How does a small protein grip a surface where charged side chains, hydrophobic patches and exposed loop backbone lie side by side? Each polar group it buries must give up water and find a new partner, while the nonpolar groups need a close fit. That was the problem posed by this site on a bacterial thioesterase domain-containing protein. All structures and binding effects described here were predicted by a model, and experiments might show otherwise.

The target sequence was: MQVDENVREAVDKLFESAVPNISDVLGITFELLSRDEVVATMPVDGRTHQPFGILHGGASVVLAETVCSVAGYLNVDYKTQAAVGLEINANHVRPVRSGIVRATARPLHKGASTQLWDIRITDERGRLVCVSRCTLAVIKKK

The starting design, a minibinder of 91 residues, was: SSRAERELAAAMVDNLKSNLRALKATDIRVDVRPHPDDPELLVVKVSWRAGGKTYRAEFDVKAADPNRVIYSAAAHAKKAYFKAEKEAREQ

In silico complex, binder last:
């Protein structure tokens, strides 16, 4: 796992404070954590299959929202702010039966109150599996 | 039943190993036993290799919901992995 130094403290806090969550269920694992790029993988197996044995489109959306939520967290002051999901959409363009998928989140807009992220999910050969857009709201913590 | 308990332990171990393998951990060994003092707890002992070193962790998980205990064990193991990684980095 690669972590940029300017987000090191926030990443350490994220992992120290994490409770059991959906990434533990689906096997989602981060590869790159930075302000402008977040990369994670997810296995394609019985945990993430739809009933006919291909990657569930909803599992891809969980992966997309996961990388987006972490990217948002790395772009706010986590001590006083949160980045929370507002909207996500996805287009599923390639079936996958096995192996892993890799999601890459990159910013389209980083505003004071909103962020917009572009997420591309690819198979092991780099072919496009899903394209997603995710909007986050930046709010004050209470 | 004894069969149901063995099946739960096997599923927990498989899911935990899968999560650590995705982090590039190797030689993963897992032991799951009932907690000696609390019937609602399971004791999980895990060891793995990463960066040429062997690491160990021990933690308790609640057995109240079989499905929740499986992913809770994976979460605790990943948290121990990241703690060990941070400590290695700060040394």
């Amino acid at each position: 796992m690669q972590v940029d130094e300017n987000v090191r403290e926030a990443v350490d806090k994220l992992f120290e404070s994490a409770v059991p969550n959906i990434s533990d269920v689906l096997g989602i694992t981060f590869e790159l954590l930075s302000r402008d790029e977040v990369v994670a993988t997810m296995p394609v197996d019985g945990r993430t299959h739809q009933p006919f044995g291909i990657l569930h489109g909803g599992a891809s959306v969980v992966l997309a929202e996961t990388v987006c939520s972490v990217a948002g967290y790395l772009n706010v002051d986590y001590k006083t702010q949160a980045a929370v999901g507002l909207e996500i959409n996805a287009n599923h363009v390639r079936p996958v039966r096995s192996g892993i998928v890799r999601a890459t989140a990159r910013p389209l807009h980083k505003g004071a109150s909103t962020q917009l992220w572009d997420i591309r999910i690819t198979d092991e050969r780099g072919r496009l599996v899903c394209v997603s857009r995710c909007t986050l709201a930046v709010i004050k913590k209470k | 039943s004894s069969r149901a308990e063995r099946e739960l332990a096997a599923a927990m171990v498989d899911n935990l190993k899968s999560n650590l393998r995705a982090l590039k951990a190797t030689d993963i060994r897992v032991d799951v036993r009932p907690h000696p003092d609390d019937p609602e707890l399971l004791v999980v002992k895990v060891s793995w290799r990463a960066g040429g070193k062997t690491y160990r962790a021990e933690f308790d998980v609640k057995a109240a919901d079989p499905n929740r205990v499986i992913y809770s064990a994976a979460a605790h193991a990943k948290k121990a992995y990241f703690k060990a990684e941070k400590e290695a980095r700060e040394q």

Two binder helices formed the starting interface. The first lay against target D24, T29 and R47, and the second ran from target P20 and V25, past F15, to the charged group of R8, D12 and E16. Each mutant was made from the incumbent, meaning the best design up to that point, and was compared with it.

The first mutant swapped S to F at position 72, in the binder's second helix, where serine only grazed target P20. It scored about level with the incumbent and was not kept. The phenyl ring did rest against P20, but the added nonpolar contact apparently brought little net benefit.

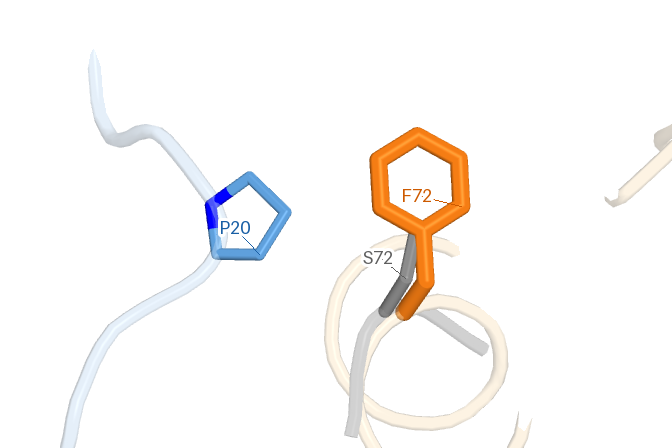
The S to F swap at position 72 is shown beside target P20, with the old side chain gray, the new one orange and target residues blue. Throughout, dashed lines are the polar contacts of just the one model drawn; the description keeps to bonds found in a majority of the models.

The next mutant combined N to T at position 19 with R to W at position 89. Binder N19 had hydrogen-bonded to the backbone of target D24, while binder R89 had formed a salt bridge with target D12 and lain against the like-charged R8. The pair was computed to be unfavorable. No reliable bound structure emerged, so lost polar pairing was only a plausible cause, and neither swap could be blamed alone.

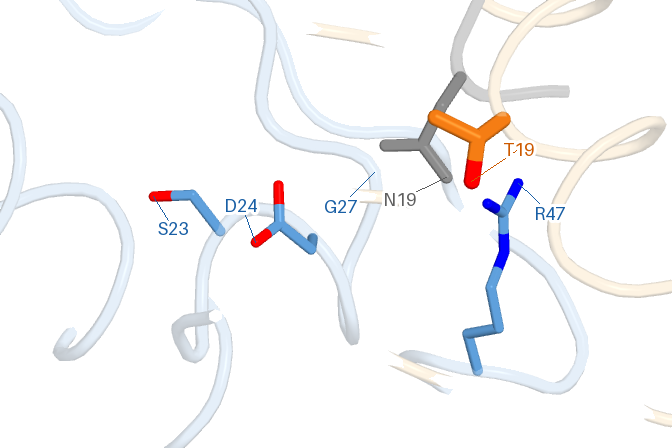
The N to T swap at position 19 is shown with target S23, D24, G27 and R47.

Two alanines were then enlarged together, A to L at position 22 and A to L at position 75. The former had touched target T29, the latter target P20 and D24. This mutant came out behind in the prediction, and its placement on the target was uncertain. One or both leucines may have been too bulky where the helices approached the target closely.

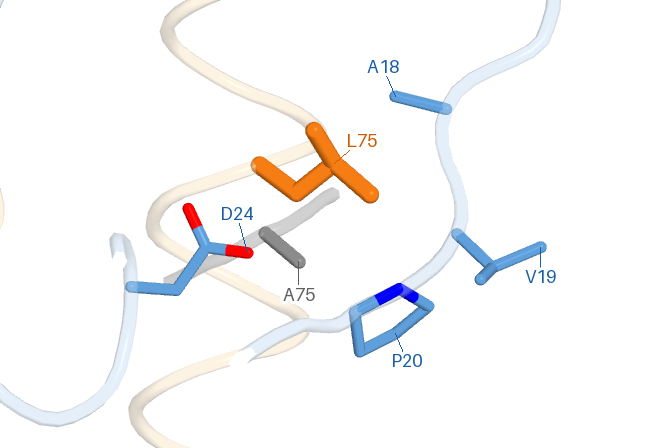
The A to L swap at position 75 appears among target A18, V19, P20 and D24.

Another mutant carried K to F at position 79 and F to W at position 82. The lysine had hydrogen-bonded to the backbone of target E16 and A18, and the phenylalanine had nestled against target M1 and F15. It scored below the incumbent. Its contacts could not be assigned with confidence, but a phenyl ring cannot replace lysine's hydrogen bonds, and the larger indole may also have fitted poorly.

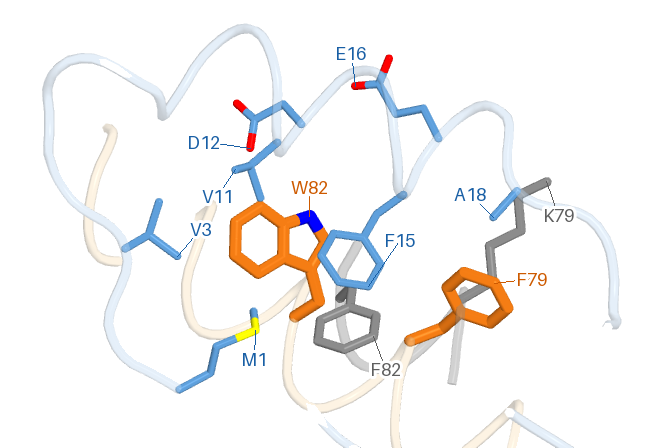
The swaps K to F at position 79 and F to W at position 82 are shown with target residues including M1, F15, E16 and A18.

A to G at position 73 altered a residue of the second helix that had no consistent contact with the target. The swap was computed to be unfavorable and left the binding geometry unclear. Glycine generally stabilizes helices less than alanine does, so the cost may have arisen within the binder.

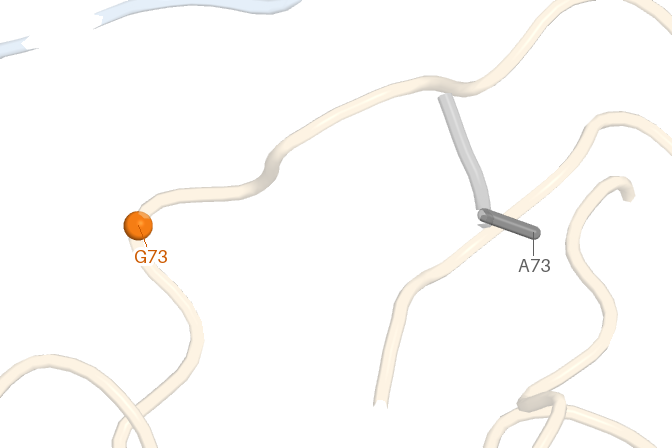
The A to G swap at position 73 is overlaid on the earlier design's pose, with no target residue close enough to draw.

E to Y at position 85 was next paired with R to W at position 89. The glutamate had scarcely reached target M1, whereas the arginine had engaged target R8 and D12. The mutant came out behind in the prediction, without a dependable model of the complex. Both mutants bearing W89 had now lost ground, which suggested that the salt bridge to target D12 mattered, though neither tested that swap alone.

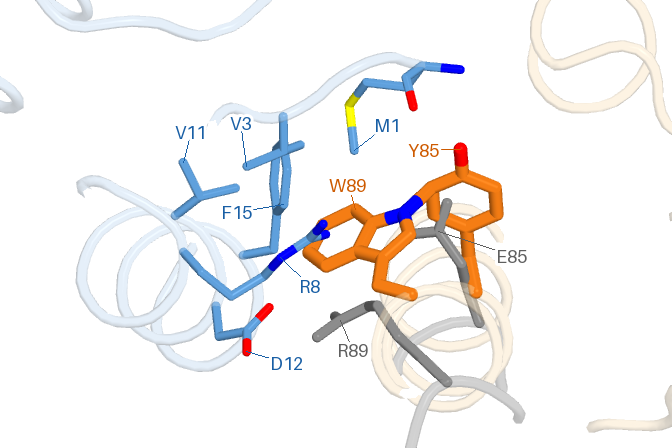
The swaps E to Y at position 85 and R to W at position 89 are overlaid on the earlier pose, near target M1, R8, V11 and D12.

V to G at position 61 removed a side chain from the binder's third strand, where it had no lasting contact with the target. The score was essentially unchanged, and the starting design remained the incumbent. The mutant could not be placed reliably, leaving no contacts to interpret.

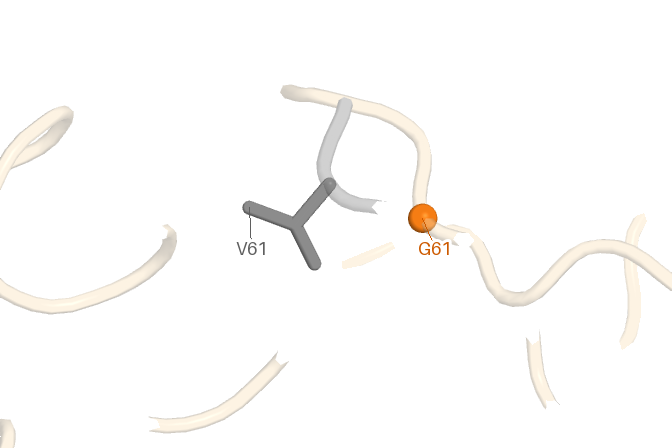
The V to G swap at position 61 is shown, with no target residue in drawing range.

Y to F at position 71 took the hydroxyl off a ring that lay against target P20, D24 and V25. This mutant came out about even and was set aside. Its bound arrangement was uncertain, but the tie suggested that the hydroxyl contributed little.

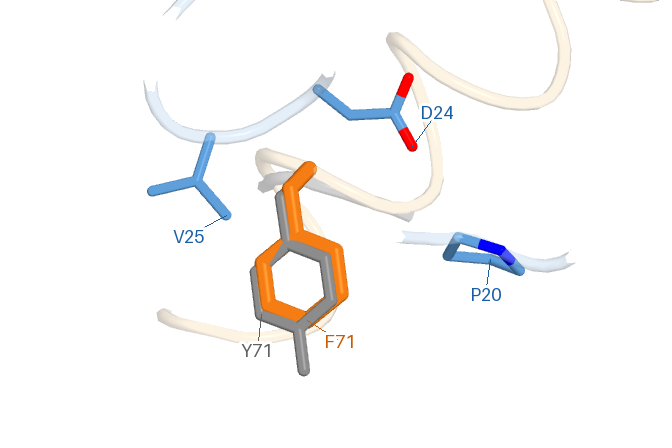
The Y to F swap at position 71 is shown with target P20, D24 and V25.

With K to I at position 86, a branched hydrocarbon replaced a lysine that had leaned on target D12 and formed a salt bridge with target E16. The mutant scored below the incumbent. No trustworthy complex was obtained, although removing a positive charge beside acidic residues was a reasonable explanation.

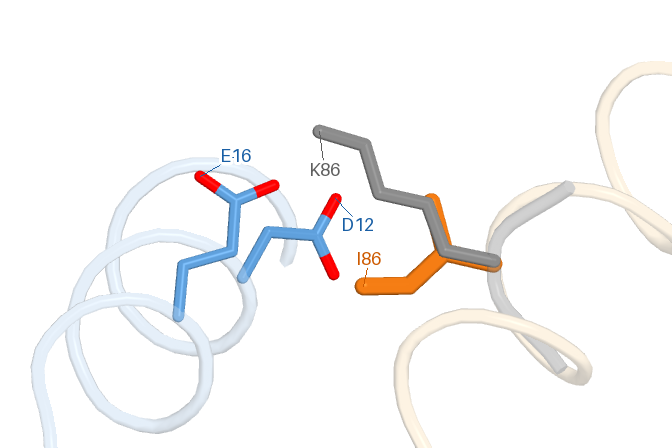
The K to I swap at position 86 appears with target D12 and E16.

The following mutant changed the first helix, with A to S at position 11 and A to G at position 22. Binder A11 had no regular partner on the target, and A22 sat against target T29. The pair scored far above the starting design and became the incumbent.

Binder S11 still made no steady contact, but G22 formed backbone hydrogen bonds with target M1 and T29. Nearby, binder N19 gained a backbone hydrogen bond to target T29 and contact with G27, and binder S18 reached target P43. Some packing by binder L23, A75 and K79 was lost. Removing the methyl group at position 22 probably let the helix settle closer, although the two swaps were not tested separately.

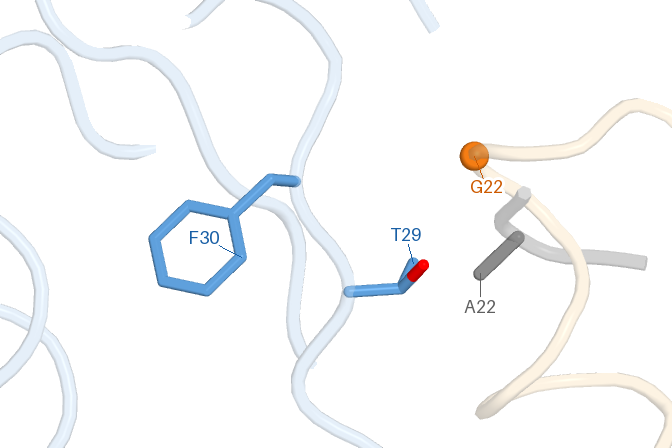
The A to G swap at position 22 is shown by target T29 and F30, with the old binder laid onto the new pose.

A to S at position 75 added a hydroxyl to a side chain that touched target P20. The swap was computed to be favorable and was carried forward. Serine lay against target A18 and hydrogen-bonded to its backbone, suggesting that a small polar group suited this loop. Neighbors shifted too: binder R68 and H76 met target P20 and A18, respectively, while binder Y71 left P20 and binder K79 traded its bond to A18 for contact with target E16.

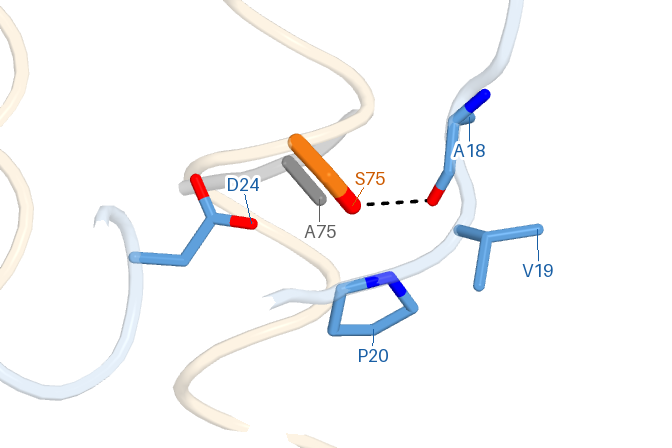
The A to S swap at position 75 is shown with target A18, V19, P20 and D24.

N to L at position 67 changed a residue of the second helix with no persistent target contact. The mutant came out far behind in the prediction. Leucine made no steady contact either, yet the backbone bonds from binder N19 to target T29 and from binder G22 to target M1 disappeared as other contacts formed. An indirect shift of the first helix seemed likely, but the contacts did not reveal its cause.

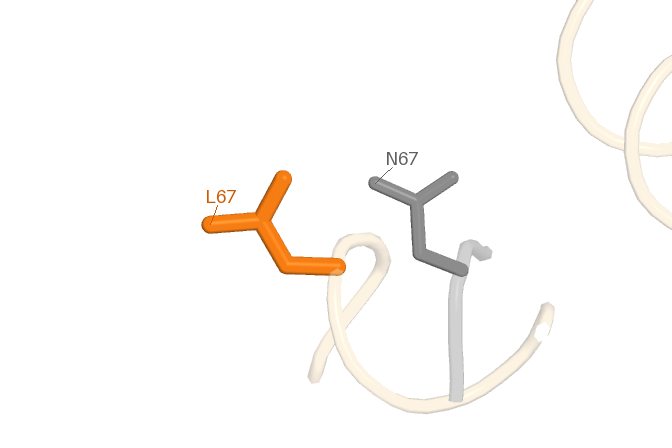
The N to L swap at position 67 is shown, with no target residue near enough to include.

K to M at position 78 replaced a lysine that ran along target F15 and formed a salt bridge with target D24. It was computed to be strongly unfavorable, and the binding mode was unresolved. Methionine offers a similarly long, flexible chain without the charge, so loss of the ammonium group was the likely cost.

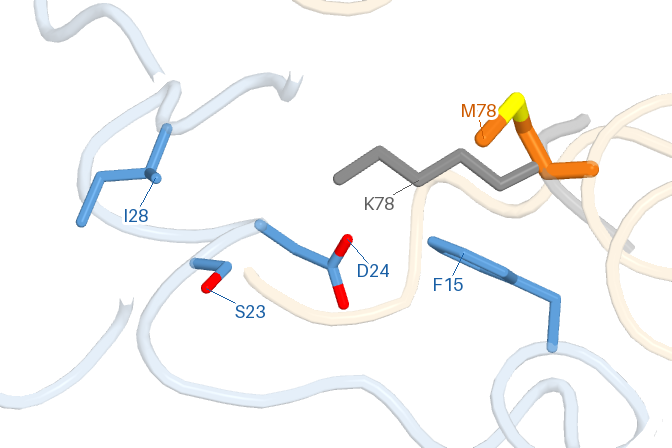
The K to M swap at position 78 is overlaid on the earlier pose, with target F15, S23, D24 and I28.

V to G at position 61 was tried again, now alongside S11, G22 and S75, with the valine still lacking a steady target contact. This time it scored above the incumbent and was kept. Glycine did not engage the target, but binder Y71 and S75 now rested on target P20, and binder K79 regained its bond to the backbone of target A18. Meanwhile, binder S75 let go of A18 and binder R68 left P20. The swap may have adjusted how the second helix sat, with a benefit that depended on the surrounding sequence.

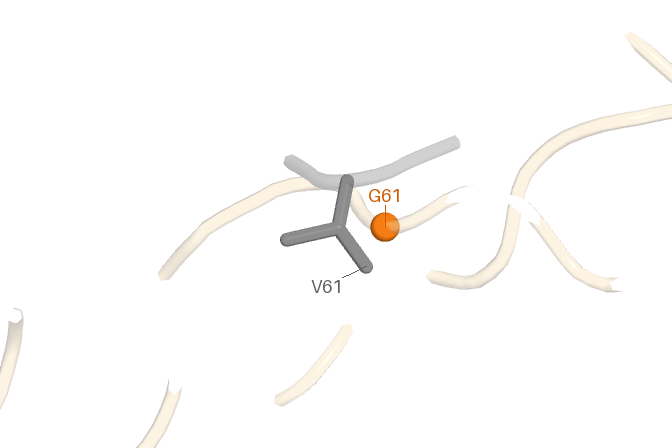
The V to G swap at position 61 appears without target residues, none being close enough to draw.

S to L at position 75 enlarged the side chain next to target P20. The mutant came out behind in the prediction, even though leucine touched target A18, V19 and P20. As in the earlier mutant containing L75, bulk beside this loop may have cost more than the extra contact returned.

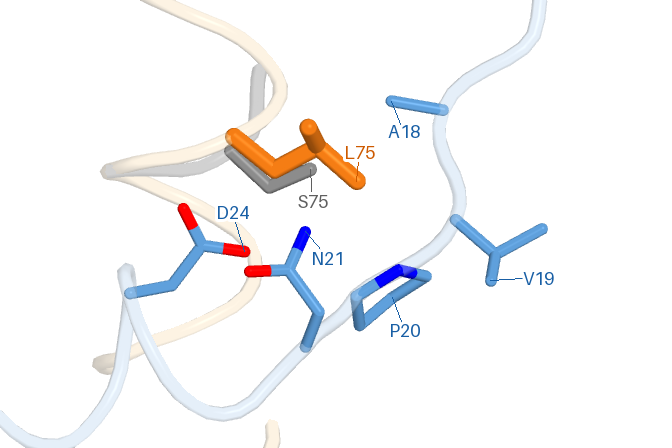
The S to L swap at position 75 is shown with target A18, V19, P20, N21 and D24.

K to D at position 79 reversed the charge of a residue that hydrogen-bonded to the backbone of target A18. It scored far below the incumbent and gave no convincing bound structure. Aspartate, like the phenylalanine tried earlier, has no side-chain donor for that bond, and it may also have been repelled by target E16.

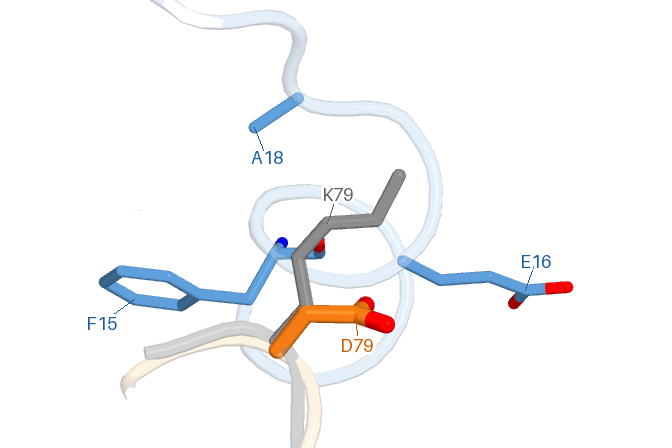
The K to D swap at position 79 is overlaid on the earlier pose, beside target F15, E16 and A18.

N to T at position 19 was then made alone. The asparagine had touched target D24 and G27, hydrogen-bonded to the D24 backbone, and used its own backbone to bond with target T29. The swap was computed to be highly unfavorable. Threonine preserved the packing and the T29 bond but lost the bond to D24, probably because its shorter, branched side chain lacked the amide's reach. Binder F82 also lost contact with target V11.

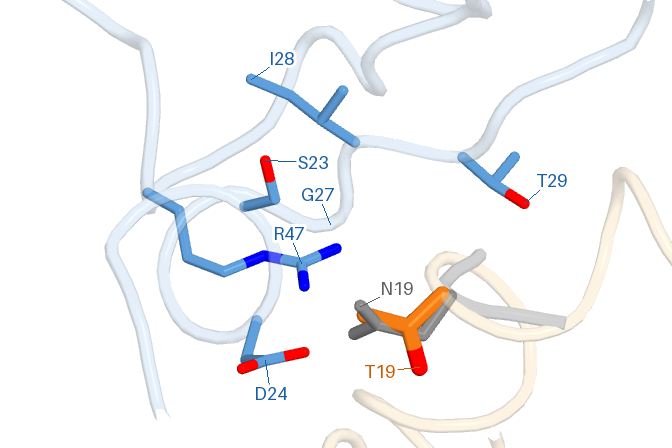
The N to T swap at position 19 is shown with target S23, D24, G27, I28, T29 and R47.

G to E at position 22 put a charged side chain where the binder backbone hydrogen-bonded with target M1 and T29. This mutant came out far behind in the prediction. Glutamate touched T29, but those backbone bonds vanished, as did the one from binder N19 to T29. The pattern resembled that of the original alanine, supporting the inference that a side chain here held the helix away.

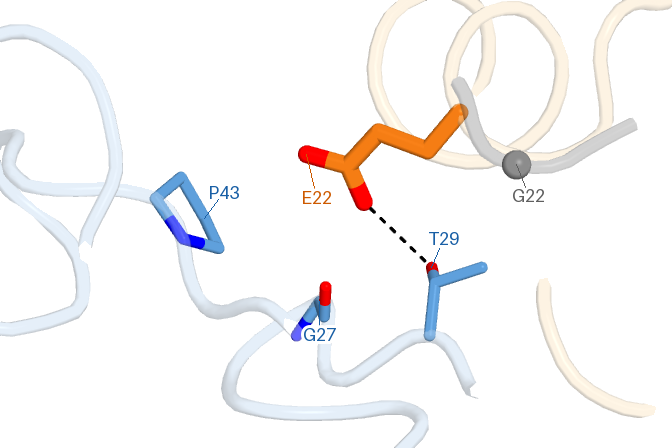
The G to E swap at position 22 is shown with target G27, T29 and P43, with the old binder laid onto the new pose.

The best design overall carried A to S at position 11, A to G at position 22, V to G at position 61 and A to S at position 75. It scored far above the start, and its interface was predicted with confidence.

Its sequence was: SSRAERELAASMVDNLKSNLRGLKATDIRVDVRPHPDDPELLVVKVSWRAGGKTYRAEFDGKAADPNRVIYSAASHAKKAYFKAEKEAREQ

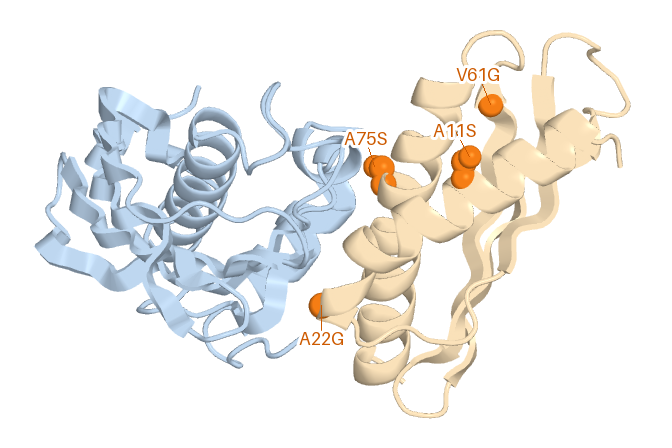
The whole final complex is shown with the target pale blue, the binder pale orange and side chains that differ from the start as orange spheres.

Taken together, the predictions favored close backbone approach and well-placed polar groups. On the binder's first helix, that meant glycine at position 22 against target M1 and T29, and asparagine at position 19 reaching the backbone of target D24. On the second, it meant a small residue, preferably serine, at position 75, and lysines at 78 and 79 for target D24 and the A18 backbone. Positive residues at 86 and, less certainly, 89 suited the acidic area around target D12. Aromatic rings at 71 and 82 covered the patches around target P20 and F15, with tyrosine and phenylalanine about equal at 71.

The predictions disfavored side chains at binder position 22, leucine at 75, and removal or reversal of the interfacial lysines' charges. Away from the contact surface, they favored keeping binder N67 and A73, and favored G61 only in the later background. No mutant that added hydrophobic bulk came out ahead, so the modelled preference was for leaving the helices room to sit close while preserving their hydrogen bonds and charge pairing.